# Antibody replacements against a YkgJ family cysteine cluster protein

The target is a YkgJ family cysteine cluster protein from Streptosporangiaceae.

Target sequence: MTETQQGGPSSDGPAPVSRWAAVADAELATLYARIPQVACQGLCGPVDCTDDIGMGPRERQRLRQAGVAMPTREQAKQRAAAQGQGPCPALEEGRCSAYEVRPAICRIYSATEGMACPHGCPVIDSRPLSRAEAFALVDAAAAAGTSRTATSAAAFQHQLDSDVGRVVVHWQTRDQQIRRDRSRHTPPAS

Starting antibody Fv, numbered sequentially along each chain: VH: QVQLQQSGPGLVKPSQTLSLTCAISGDPIIFPFLRWNWIRQSPSRGLEWLGRIRYFQEWSNDYALSVKSRITINPDTSKNQFSLQLNSVTPEDTAVYYCARGIGFPDYRFDIWGQGTLVTVSS VL: DIQMTQSPSSLSASVGDRVTITCRASQTIYSALAWYQQKPGKAPKLLIYAASILQSGVPSRFSGSGSGTDFTLTISSLQPEDFATYYCQQYYYFYTFGQGTKVEIK

Backbone model:
């Protein structure tokens, strides 16, 4: 098994950016650019942000580096099973204290069809993502830094565009098939 | 728009397995913010949550303690469906069964429900 | 388990009346509270979530308030289509429903 090496053993100075982390950050920047911006009004409370969310390893690391003590995925699962969701540690006075390094899953919230901000914060200068698009981007973010086929930022951009398109077409096709199957057993609508 | 369509038999004999399916259109079942639930309703117990599944990198499930020993909820990603199996049923399991979408990051409200299936447990 | 207790169990009201239904949680659920409307033979319909946020497509005569343990659903001017059973539901720790409040025509 071969893993991207972390930075050096020294604890002096800023945390080093390993080759894996540098690749992951570049990939995250590319995929985050695909997510519509939201004009956040800073109106969120504990029920809007919870600690039981999924993110990729680099996204979790970036939150911790920004001072957010996110529980591990295992800790979050244990808490959810025992006592339900808790508030996200980054929630401060209605807004994320680590807004600029939010994971993809937090970015698609309010920017995806059917998940509009409950406080009325609008999507800026774009349409909301479809749910299939949002899924493809969150899935890609969870894998940031692990691509075996991308060797450059441009290659990653191309791969991402292809993967998003494939996922979108897949779910549109499957959804159409499901609707056709149900129509065969339902009386005609007027 | 998102629809949940239920299917399965409405009559089950005691000691057998109740089995229902919920087909999802308009959402991928593996979308990470969504939780897929079974809820039942009877005159004696009202609305009762039975369990849920969700996907993020892997499937996970949670079951209500009252049925945990007898319940299984399984996804079928290829068909965009999920199922309920409740083993060893008794007449107390007679109820209208609903599947429901739990939507939430950050909350888990049930905003889309299937049409409901009356399941009668009777010999 | 978090117990949810609704009051009253039923009420009679006339069109135009202001209707108030309460829901109490056995421990704090902060604002993780939803309200549903159910008509006979139909699935429940989400009205309000986060204690006070109106679900899209729900008329503005419905409102919710409260936090912690005590919550209220208000219908400001009852309409004929509002005769139904109403349920509260907590989603702070798994899911528990209140026993329901039946709103009947007087």
């Amino acid at each position: 098994m071969t893993e991207t090496q972390q930075g050096g053993p020294s604890s002096d100075g800023p945390a080093p950016v390993s080759r894996w982390a540098a690749v992951a950050d570049a990939e995250l920047a590319t995929l985050y650019a695909r997510i519509p911006q939201v004009a956040c009004q800073g109106l969120c409370g504990p029920v809007d942000c919870t600690d039981d969310i999924g993110m990729g390893p680099r996204e979790r690391q970036r939150l911790r580096q920004a001072g957010v003590a996110m529980p591990t995925r295992e800790q979050a699962k244990q808490r959810a099973a025992a006592q339900g969701q808790g508030p996200c540690p980054a929630l401060e006075e209605g807004r994320c204290s680590a807004y600029e390094v939010r994971p993809a899953i937090c970015r698609i919230y309010s920017a995806t069809e059917g998940m509009a901000c409950p406080h009325g914060c609008p999507v800026i200068d774009s349409r909301p993502l479809s749910r299939a698009e949002a899924f493809a981007l969150v899935d890609a973010a969870a894998a940031a830094g692990t691509s075996r086929t991308a060797t450059s930022a441009a290659a990653f951009q191309h791969q991402l565009d292809s993967d998003v398109g494939r996922v979108v077409v897949h779910w549109q096709t499957r959804d159409q098939q499901i609707r056709r199957d149900r129509s065969r057993h339902t009386p005609p609508a007027s | 728009q998102v629809q949940l369509q239920q299917s399965g038999p409405g009559l089950v004999k005691p000691s057998q397995t109740l089995s229902l399916t919920c087909a999802i259109s308009g959402d991928p079942i593996i979308f990470p913010f969504l939780r897929w639930n079974w809820i039942r309703q009877s005159p004696s117990r009202g609305l009762e949550w039975l369990g849920r599944i969700r996907y993020f990198q892997e499937w996970s499930n949670d079951y209500a303690l009252s049925v945990k020993s007898r319940i299984t909820i399984n996804p079928d990603t290829s068909k965009n469906q999920f199922s309920l199996q409740l083993n060893s049923v008794t007449p107390e399991d007679t109820a209208v069964y609903y599947c429901a979408r739990g939507i939430g990051f950050p909350d888990y409200r049930f905003d889309i429900w299937g049409q409901g299936t009356l399941v009668t447990v009777s010999s | 388990d978090i117990q949810m207790t609704q009051s009253p169990s039923s009420l009679s009201a006339s069109v135009g009346d202001r209707v108030t239904i309460t829901c109490r949680a056995s421990q704090t659920i902060y604002s993780a509270l939803a309200w549903y409307q159910q008509k006979p033979g139909k699935a429940p319909k989400l009205l309000i979530y986060a204690a006070s946020i109106l679900q899209s497509g729900v008329p503005s005569r419905f409102s919710g308030s409260g936090s912690g343990t005590d919550f209220t659903l208000t219908i400001s001017s009852l309409q004929p289509e509002d005769f139904a059973t109403y349920y509260c539901q907590q989603y702070y720790y798994f899911y528990t429903f209140g026993q329901g409040t039946k709103v009947e025509i007087k």

All structures here are modeled, and every effect on binding is a prediction, not a measurement.

## The VH loops

Problem: What does VH F56L/Q57V do to the starting design?

Solution: Predicted affinity decreases sharply, so the starting design remains the baseline. In CDR-H2, VH Phe56 packs against target Gly54, Met55 and Ala142 and makes a backbone hydrogen bond with Arg73, while VH Gln57 also meets Ala142. The candidate has no reliable pose, but its smaller aliphatic side chains may cover this surface poorly.

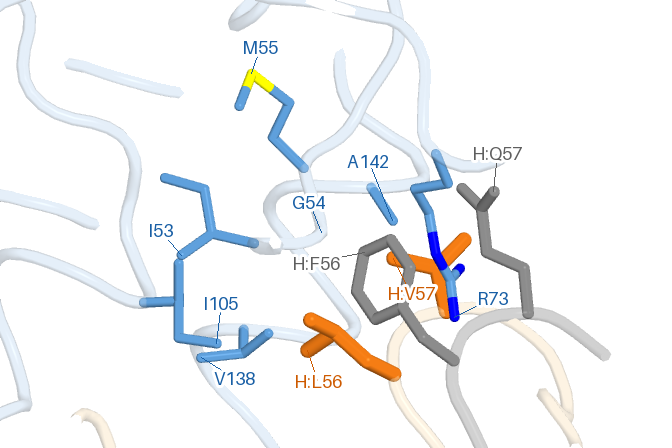
VH F56L/Q57V near target Gly54, Met55 and Ala142, with old side chains gray, new ones orange and target residues blue. Here and below, any dashes link polar atoms that lie close in one sampled model; a bond that most other predictions lack is treated as absent in the text.

Problem: How does VH F31I/F105V fare?

Solution: It is predicted to weaken binding. VH Phe31 in CDR-H1 contacts target Ile108, Met115, Arg131, Ala134 and Phe135; VH Phe105 in CDR-H3 contacts target Ile53, Cys106 and Tyr109. No dependable pose emerges. Both replacements stay hydrophobic, so lost size and flat ring surface are the likelier trouble.

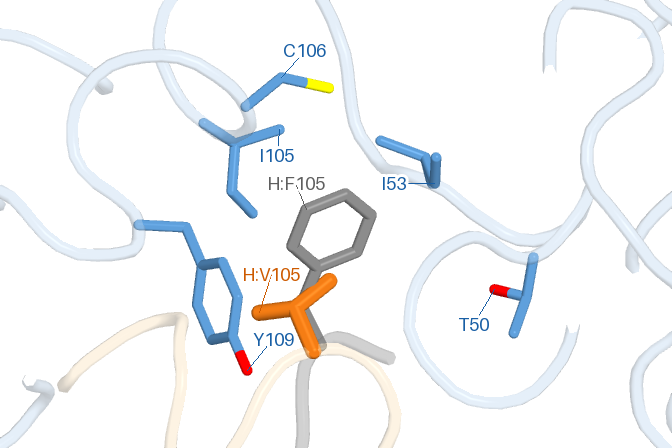
VH F105V beside target Ile53, Cys106 and Tyr109.

Problem: What follows from VH D27Y/D107S?

Solution: Predicted affinity is much lower, and the pose is uncertain. VH Asp27 forms a salt bridge with target Arg131, which neutral tyrosine cannot reproduce. VH Asp107 only grazes target Val47, making position 27 the likelier cause, though the pair leaves this unproven.

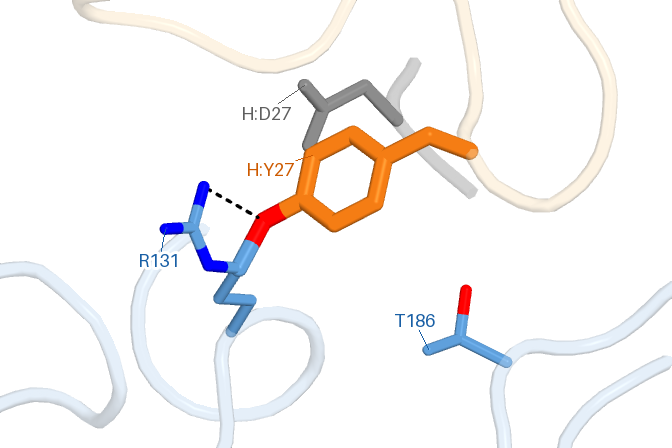
VH D27Y with target Arg131 and Thr186.

Problem: What happens with VH F56K and VL Y91L together?

Solution: The candidate is predicted to bind more weakly and cannot be placed with confidence. Lysine would bring charge to the largely nonpolar patch under VH Phe56, close to positive target Arg73. VL Tyr91 in CDR-L3 merely brushes target Gln85, but its replacement may contribute too.

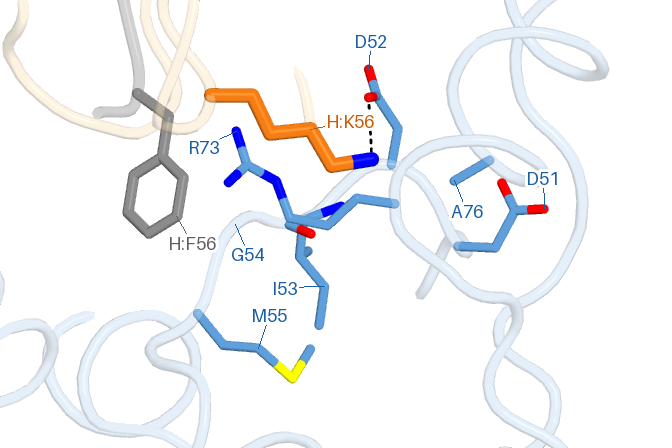
VH F56K near target Gly54, Met55 and Arg73.

Problem: How does VH G26D/I103L compare with the baseline?

Solution: Predicted affinity decreases. VH Gly26 makes a backbone hydrogen bond with target Asp175, so an aspartate here could meet charge repulsion and restrict the loop. VH Ile103 has no consistent target contact. Without a trustworthy pose, this explanation is tentative.

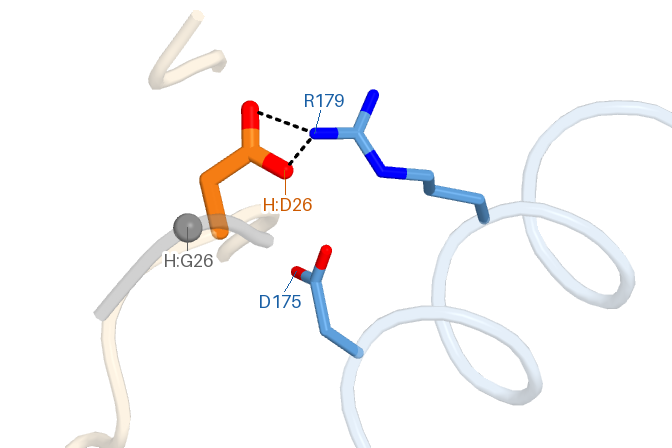
VH G26D with target Asp175 and Arg179.

Problem: What is the effect of VH P32R/F105I?

Solution: The pair is predicted to diminish binding greatly, with no reliable pose. VH Pro32 rests on target Phe135 and Val138, a hydrophobic surface that probably suits arginine badly. Isoleucine, like valine earlier, removes the ring at VH position 105.

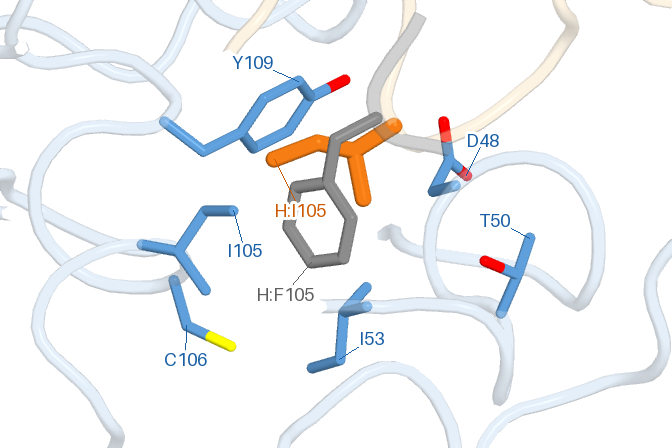
VH F105I overlaid on the baseline pose, near target Ile53, Cys106 and Tyr109.

## CDR-H3 and the neighboring VH loops

Problem: What does VH D107F do on its own?

Solution: Predicted affinity increases, and this candidate becomes the baseline. Where the aspartate grazed target Val47, VH Phe107 packs against target Asp48. Removing a negative charge near that acid while adding packing surface plausibly helps.

The pose also moves. VH Gly26 gains a backbone hydrogen bond with target Arg131, and VH Phe56 reaches target Val138. VH Arg35 loses its salt bridge to target Asp52, and VH Tyr108 leaves target Gln85.

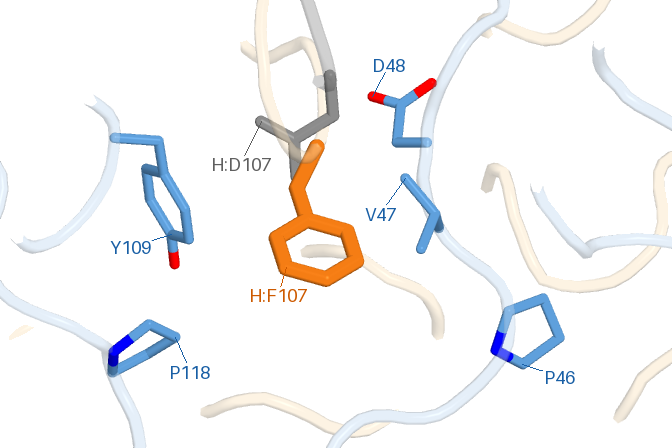
VH D107F near target Val47, Asp48 and Tyr109, with the earlier binder overlaid on the new pose.

Problem: How does VH P28L/F56Y fare?

Solution: Predicted affinity is essentially unchanged, so the baseline stays. VH Pro28 has no stable contact in the baseline, whereas leucine packs against target Val168 and Trp171. VH Tyr56 keeps target Gly54, Met55 and Val138, gives up Ala142, and hydrogen-bonds to the backbone of Met55 and Gly56. The pose shifts, and VH Gly26 loses its bond to target Arg131. Gains and losses may cancel.

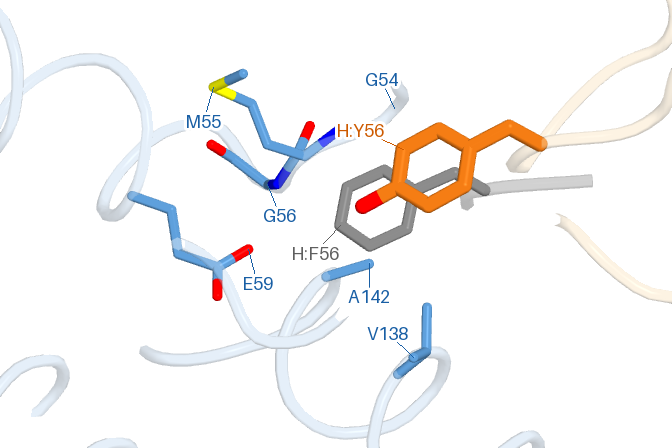
VH F56Y among target Gly54, Met55, Gly56, Val138 and Ala142.

Problem: What comes of VH P28S/L34F?

Solution: This candidate is predicted to bind far more tightly and becomes the baseline. Neither original CDR-H1 residue holds a consistent contact. VH Ser28 now packs against target Trp171 and hydrogen-bonds to Arg174, while VH Phe34 lightly touches target Met115 and Arg131.

Elsewhere, VH Arg35 and Arg52 gain salt bridges to target Asp52, and the backbones of VH Phe107 and target Asp48 pair up. Contacts lapse between VH Gly26 and target Arg131, VH Phe56 and target Val138, and VH Phe105 and target Tyr109. Reshaping CDR-H1 may seat the other loops better, but neither replacement can be credited alone.

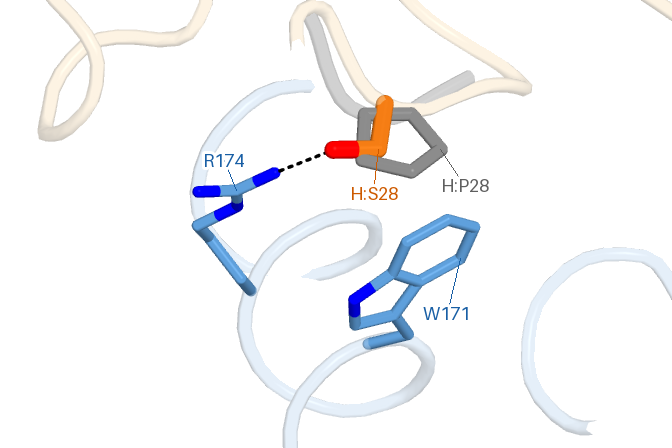
VH P28S with target Trp171 and Arg174, the earlier binder overlaid on the new pose.

## CDR-L3 and the VH contacts

Problem: What does VL F94L do to this baseline?

Solution: Predicted affinity is lower. VL Phe94 packs against target Gly84, but the smaller leucine finds no lasting contact. VH Phe107 also loses its backbone bond to target Asp48 and its packing on His119. These losses apparently outweigh new packing of VH Phe105 on target Tyr109 and VH Pro106 on target Asp48.

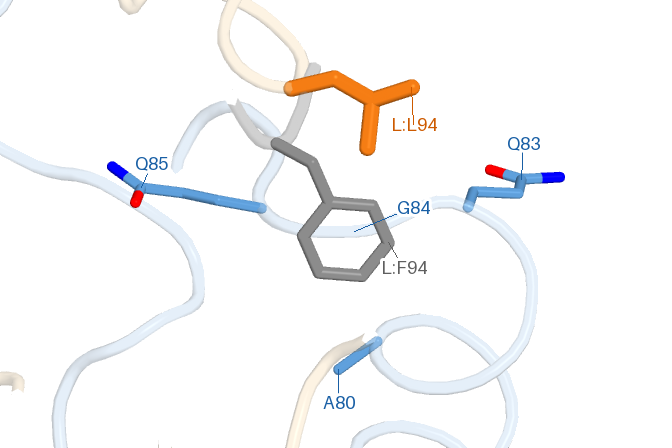
VL F94L near target Gln83, Gly84 and Gln85.

Problem: How does VL Y91S compare?

Solution: It is predicted to weaken binding. VL Tyr91 now makes a backbone hydrogen bond with target Gln85, which serine only skims. VH Phe107 again loses its bond to target Asp48 and its contact with His119, although VH Phe56, Phe105 and Phe107 gain packing elsewhere. The tyrosine ring may help position the adjacent loops.

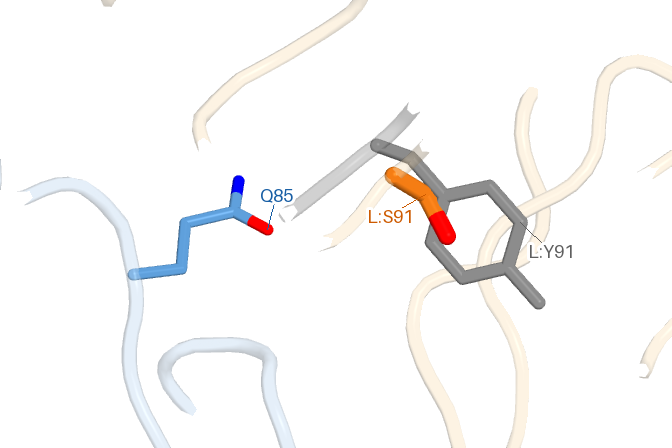
VL Y91S beside target Gln85.

Problem: What happens when VH P106K accompanies VL F94L?

Solution: The combination is predicted to strengthen binding, and both replacements enter the baseline. VH Lys106 packs against target Cys49 and Tyr109, as proline did. VL Leu94 trades the phenylalanine's contact with target Gly84 for packing and a backbone hydrogen bond with Gln83. VH Phe105 gains hydrogen bonds with target Thr50, and VH Phe56 regains target Val138.

Since VL F94L alone lowers predicted affinity, VH P106K makes the difference in this setting. Lysine forms no modeled salt bridge, so releasing the proline's backbone constraint may be what helps.

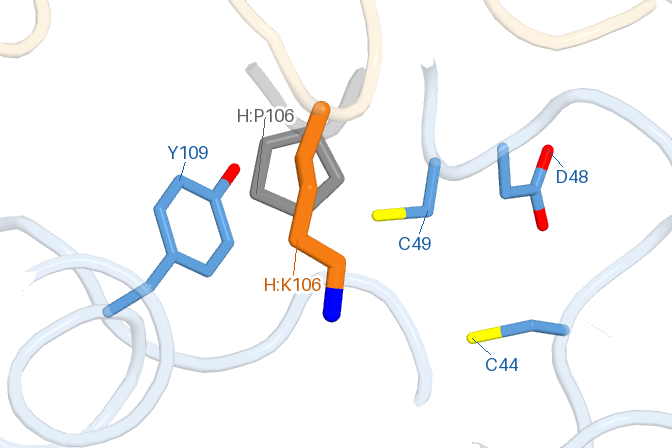
VH P106K with target Cys44, Asp48, Cys49 and Tyr109.

Problem: What is the result of VH D27E/F33K?

Solution: Predicted affinity decreases steeply, and no credible pose is found. VH Phe33 sits against target Ile105, Ile108, Tyr109 and Met115, where burying a lysine would probably be costly. Glutamate keeps the charge that VH Asp27 offers target Arg131, but its extra length could also matter.

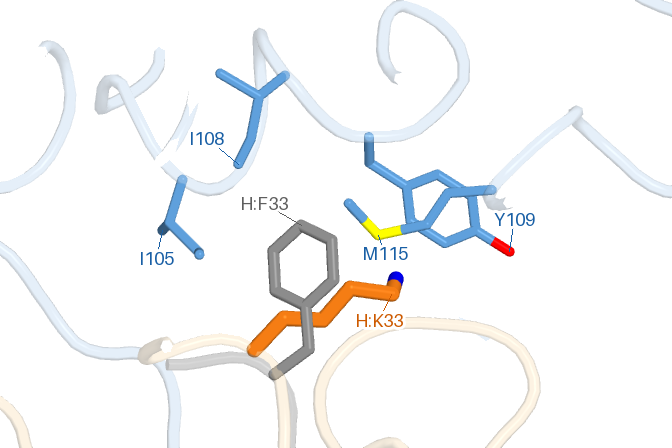
VH F33K among target Ile105, Ile108, Tyr109 and Met115.

Problem: How does VL S31R/L94I fare?

Solution: Predicted affinity stays about level, and the baseline is kept. VL Ser31 in CDR-L1 grazes target Val47, while arginine makes no regular contact. VL Ile94 loses the leucine's hold on target Gln83 and only brushes Ala81 through Gly84. In the shifted pose, VH Asn61 makes a backbone hydrogen bond with target Lys77 and VH Asp62 forms a salt bridge with target Arg73, perhaps compensating.

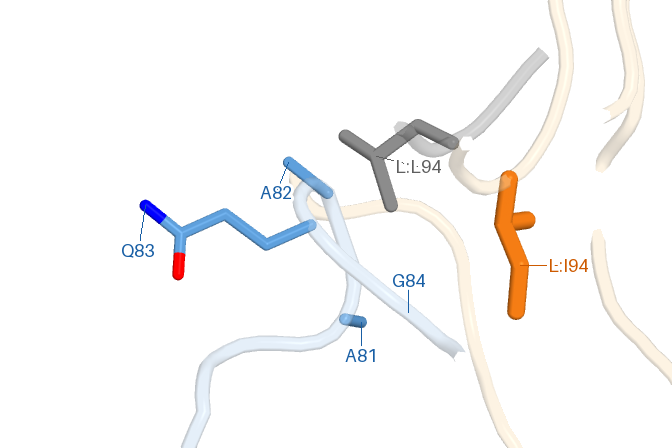
VL L94I along target Ala81, Ala82, Gln83 and Gly84.

Problem: What does VL Y93F do?

Solution: Predicted binding hardly changes, and the replacement is not carried forward. VL Tyr93 packs against target Gln83, whereas phenylalanine lightly touches Gln83 and Gly84. The hydroxyl seems to contribute little.

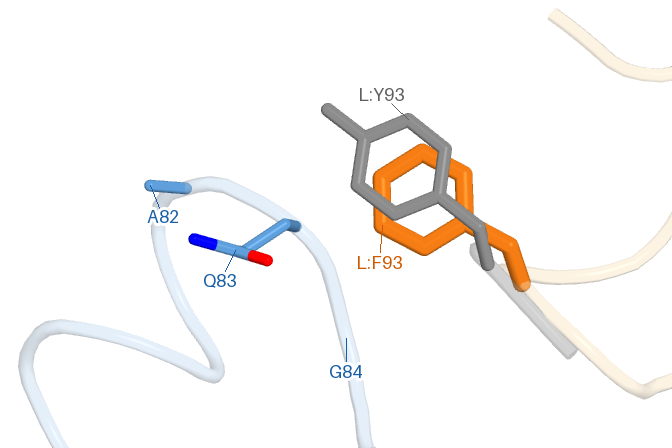
VL Y93F near target Ala82, Gln83 and Gly84.

## CDR-H1 and CDR-H3

Problem: What is the effect of VH D27H/F31S?

Solution: The candidate is predicted to bind much more weakly. VH His27 packs against target Arg131 but loses the salt bridge. VH Phe31 covers target Arg131, Ala134 and Phe135, while serine just reaches Phe135. New packing of VH Phe33 on target Ala134 and VH Phe34 on target Met115 apparently cannot offset the lost charge and ring.

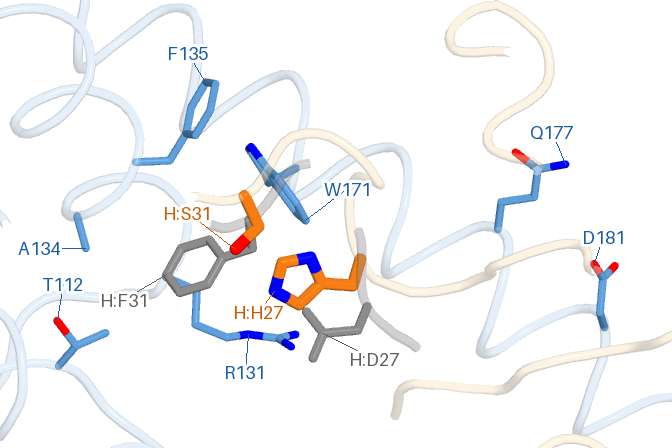
VH F31S and D27H near target Arg131, Ala134 and Phe135.

Problem: How does VH I30A/F107H compare with the baseline?

Solution: Predicted affinity is lower. VH Ala30 still meets target Phe135, with a smaller side chain. VH His107 packs against and hydrogen-bonds to target Asp48, but lacks the phenylalanine's backbone pairing there and its packing on Tyr109, Pro118 and His119. VH Tyr108 also loses target Thr50, Asp52 and Gln85. Fresh packing by VH Pro32, VH Lys106 and VL Ala32 seems insufficient, and either replacement could contribute to the decline.

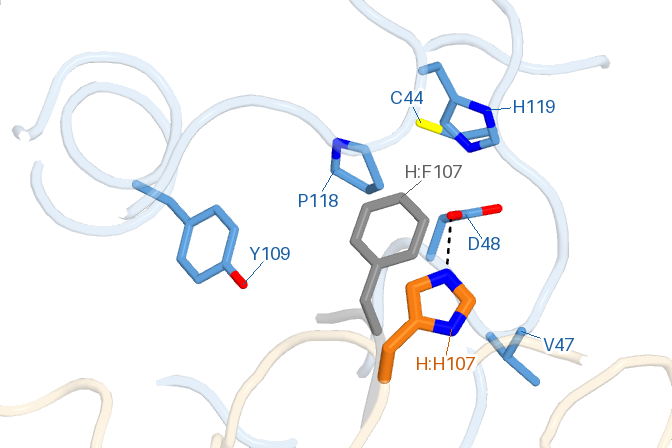
VH F107H with target Asp48, Tyr109, Pro118 and His119.

## The whole interface

The best design carries VH P28S/L34F/P106K/D107F and VL F94L. Its predicted affinity is far higher than the starting design's, and its interface is modeled with confidence.

Final sequence: VH: QVQLQQSGPGLVKPSQTLSLTCAISGDSIIFPFFRWNWIRQSPSRGLEWLGRIRYFQEWSNDYALSVKSRITINPDTSKNQFSLQLNSVTPEDTAVYYCARGIGFKFYRFDIWGQGTLVTVSS VL: DIQMTQSPSSLSASVGDRVTITCRASQTIYSALAWYQQKPGKAPKLLIYAASILQSGVPSRFSGSGSGTDFTLTISSLQPEDFATYYCQQYYYLYTFGQGTKVEIK

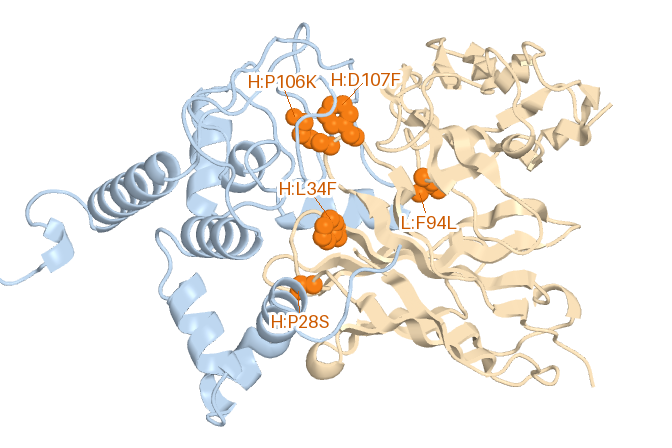
The final complex, with the target pale blue, the binder pale orange and side chains that differ from the start as orange spheres.

The predictions favor aromatic side chains on this target's hydrophobic patches: VH Phe31 on target Ala134 and Phe135, VH Phe33 on target Ile105, Ile108, Tyr109 and Met115, and VH Phe105 on target Ile53, Cys106 and Tyr109. VH Phe56 covers target Gly54 and Met55, where tyrosine also appears tolerated. VH Phe107, along target Asp48, Tyr109, Pro118 and His119, is the clearest single gain.

Complementary charges support this packing in the model. VH Asp27 pairs with target Arg131, VH Glu58 with target Lys77, and VH Arg35, Arg52 and Arg54 with target Asp52. Backbone hydrogen bonds tie CDR-H3 to target Asp48 and Thr50, and CDR-L3 to target Gln83 and Gln85. The predictions also favor tyrosine at VL 91, VL Leu94 together with VH Lys106, and VH Ser28 together with VH Phe34, although that last pair has no firm target contact in the final model. VL 93 accepts either tyrosine or phenylalanine.

The predictions argue against shrinking the central aromatic residues, placing lysine or arginine on the hydrophobic patches, removing the charge at VH 27, or putting aspartate at VH 26 or 107. Most of these warnings come from paired replacements, many without a reliable pose, so they are less certain for any single position.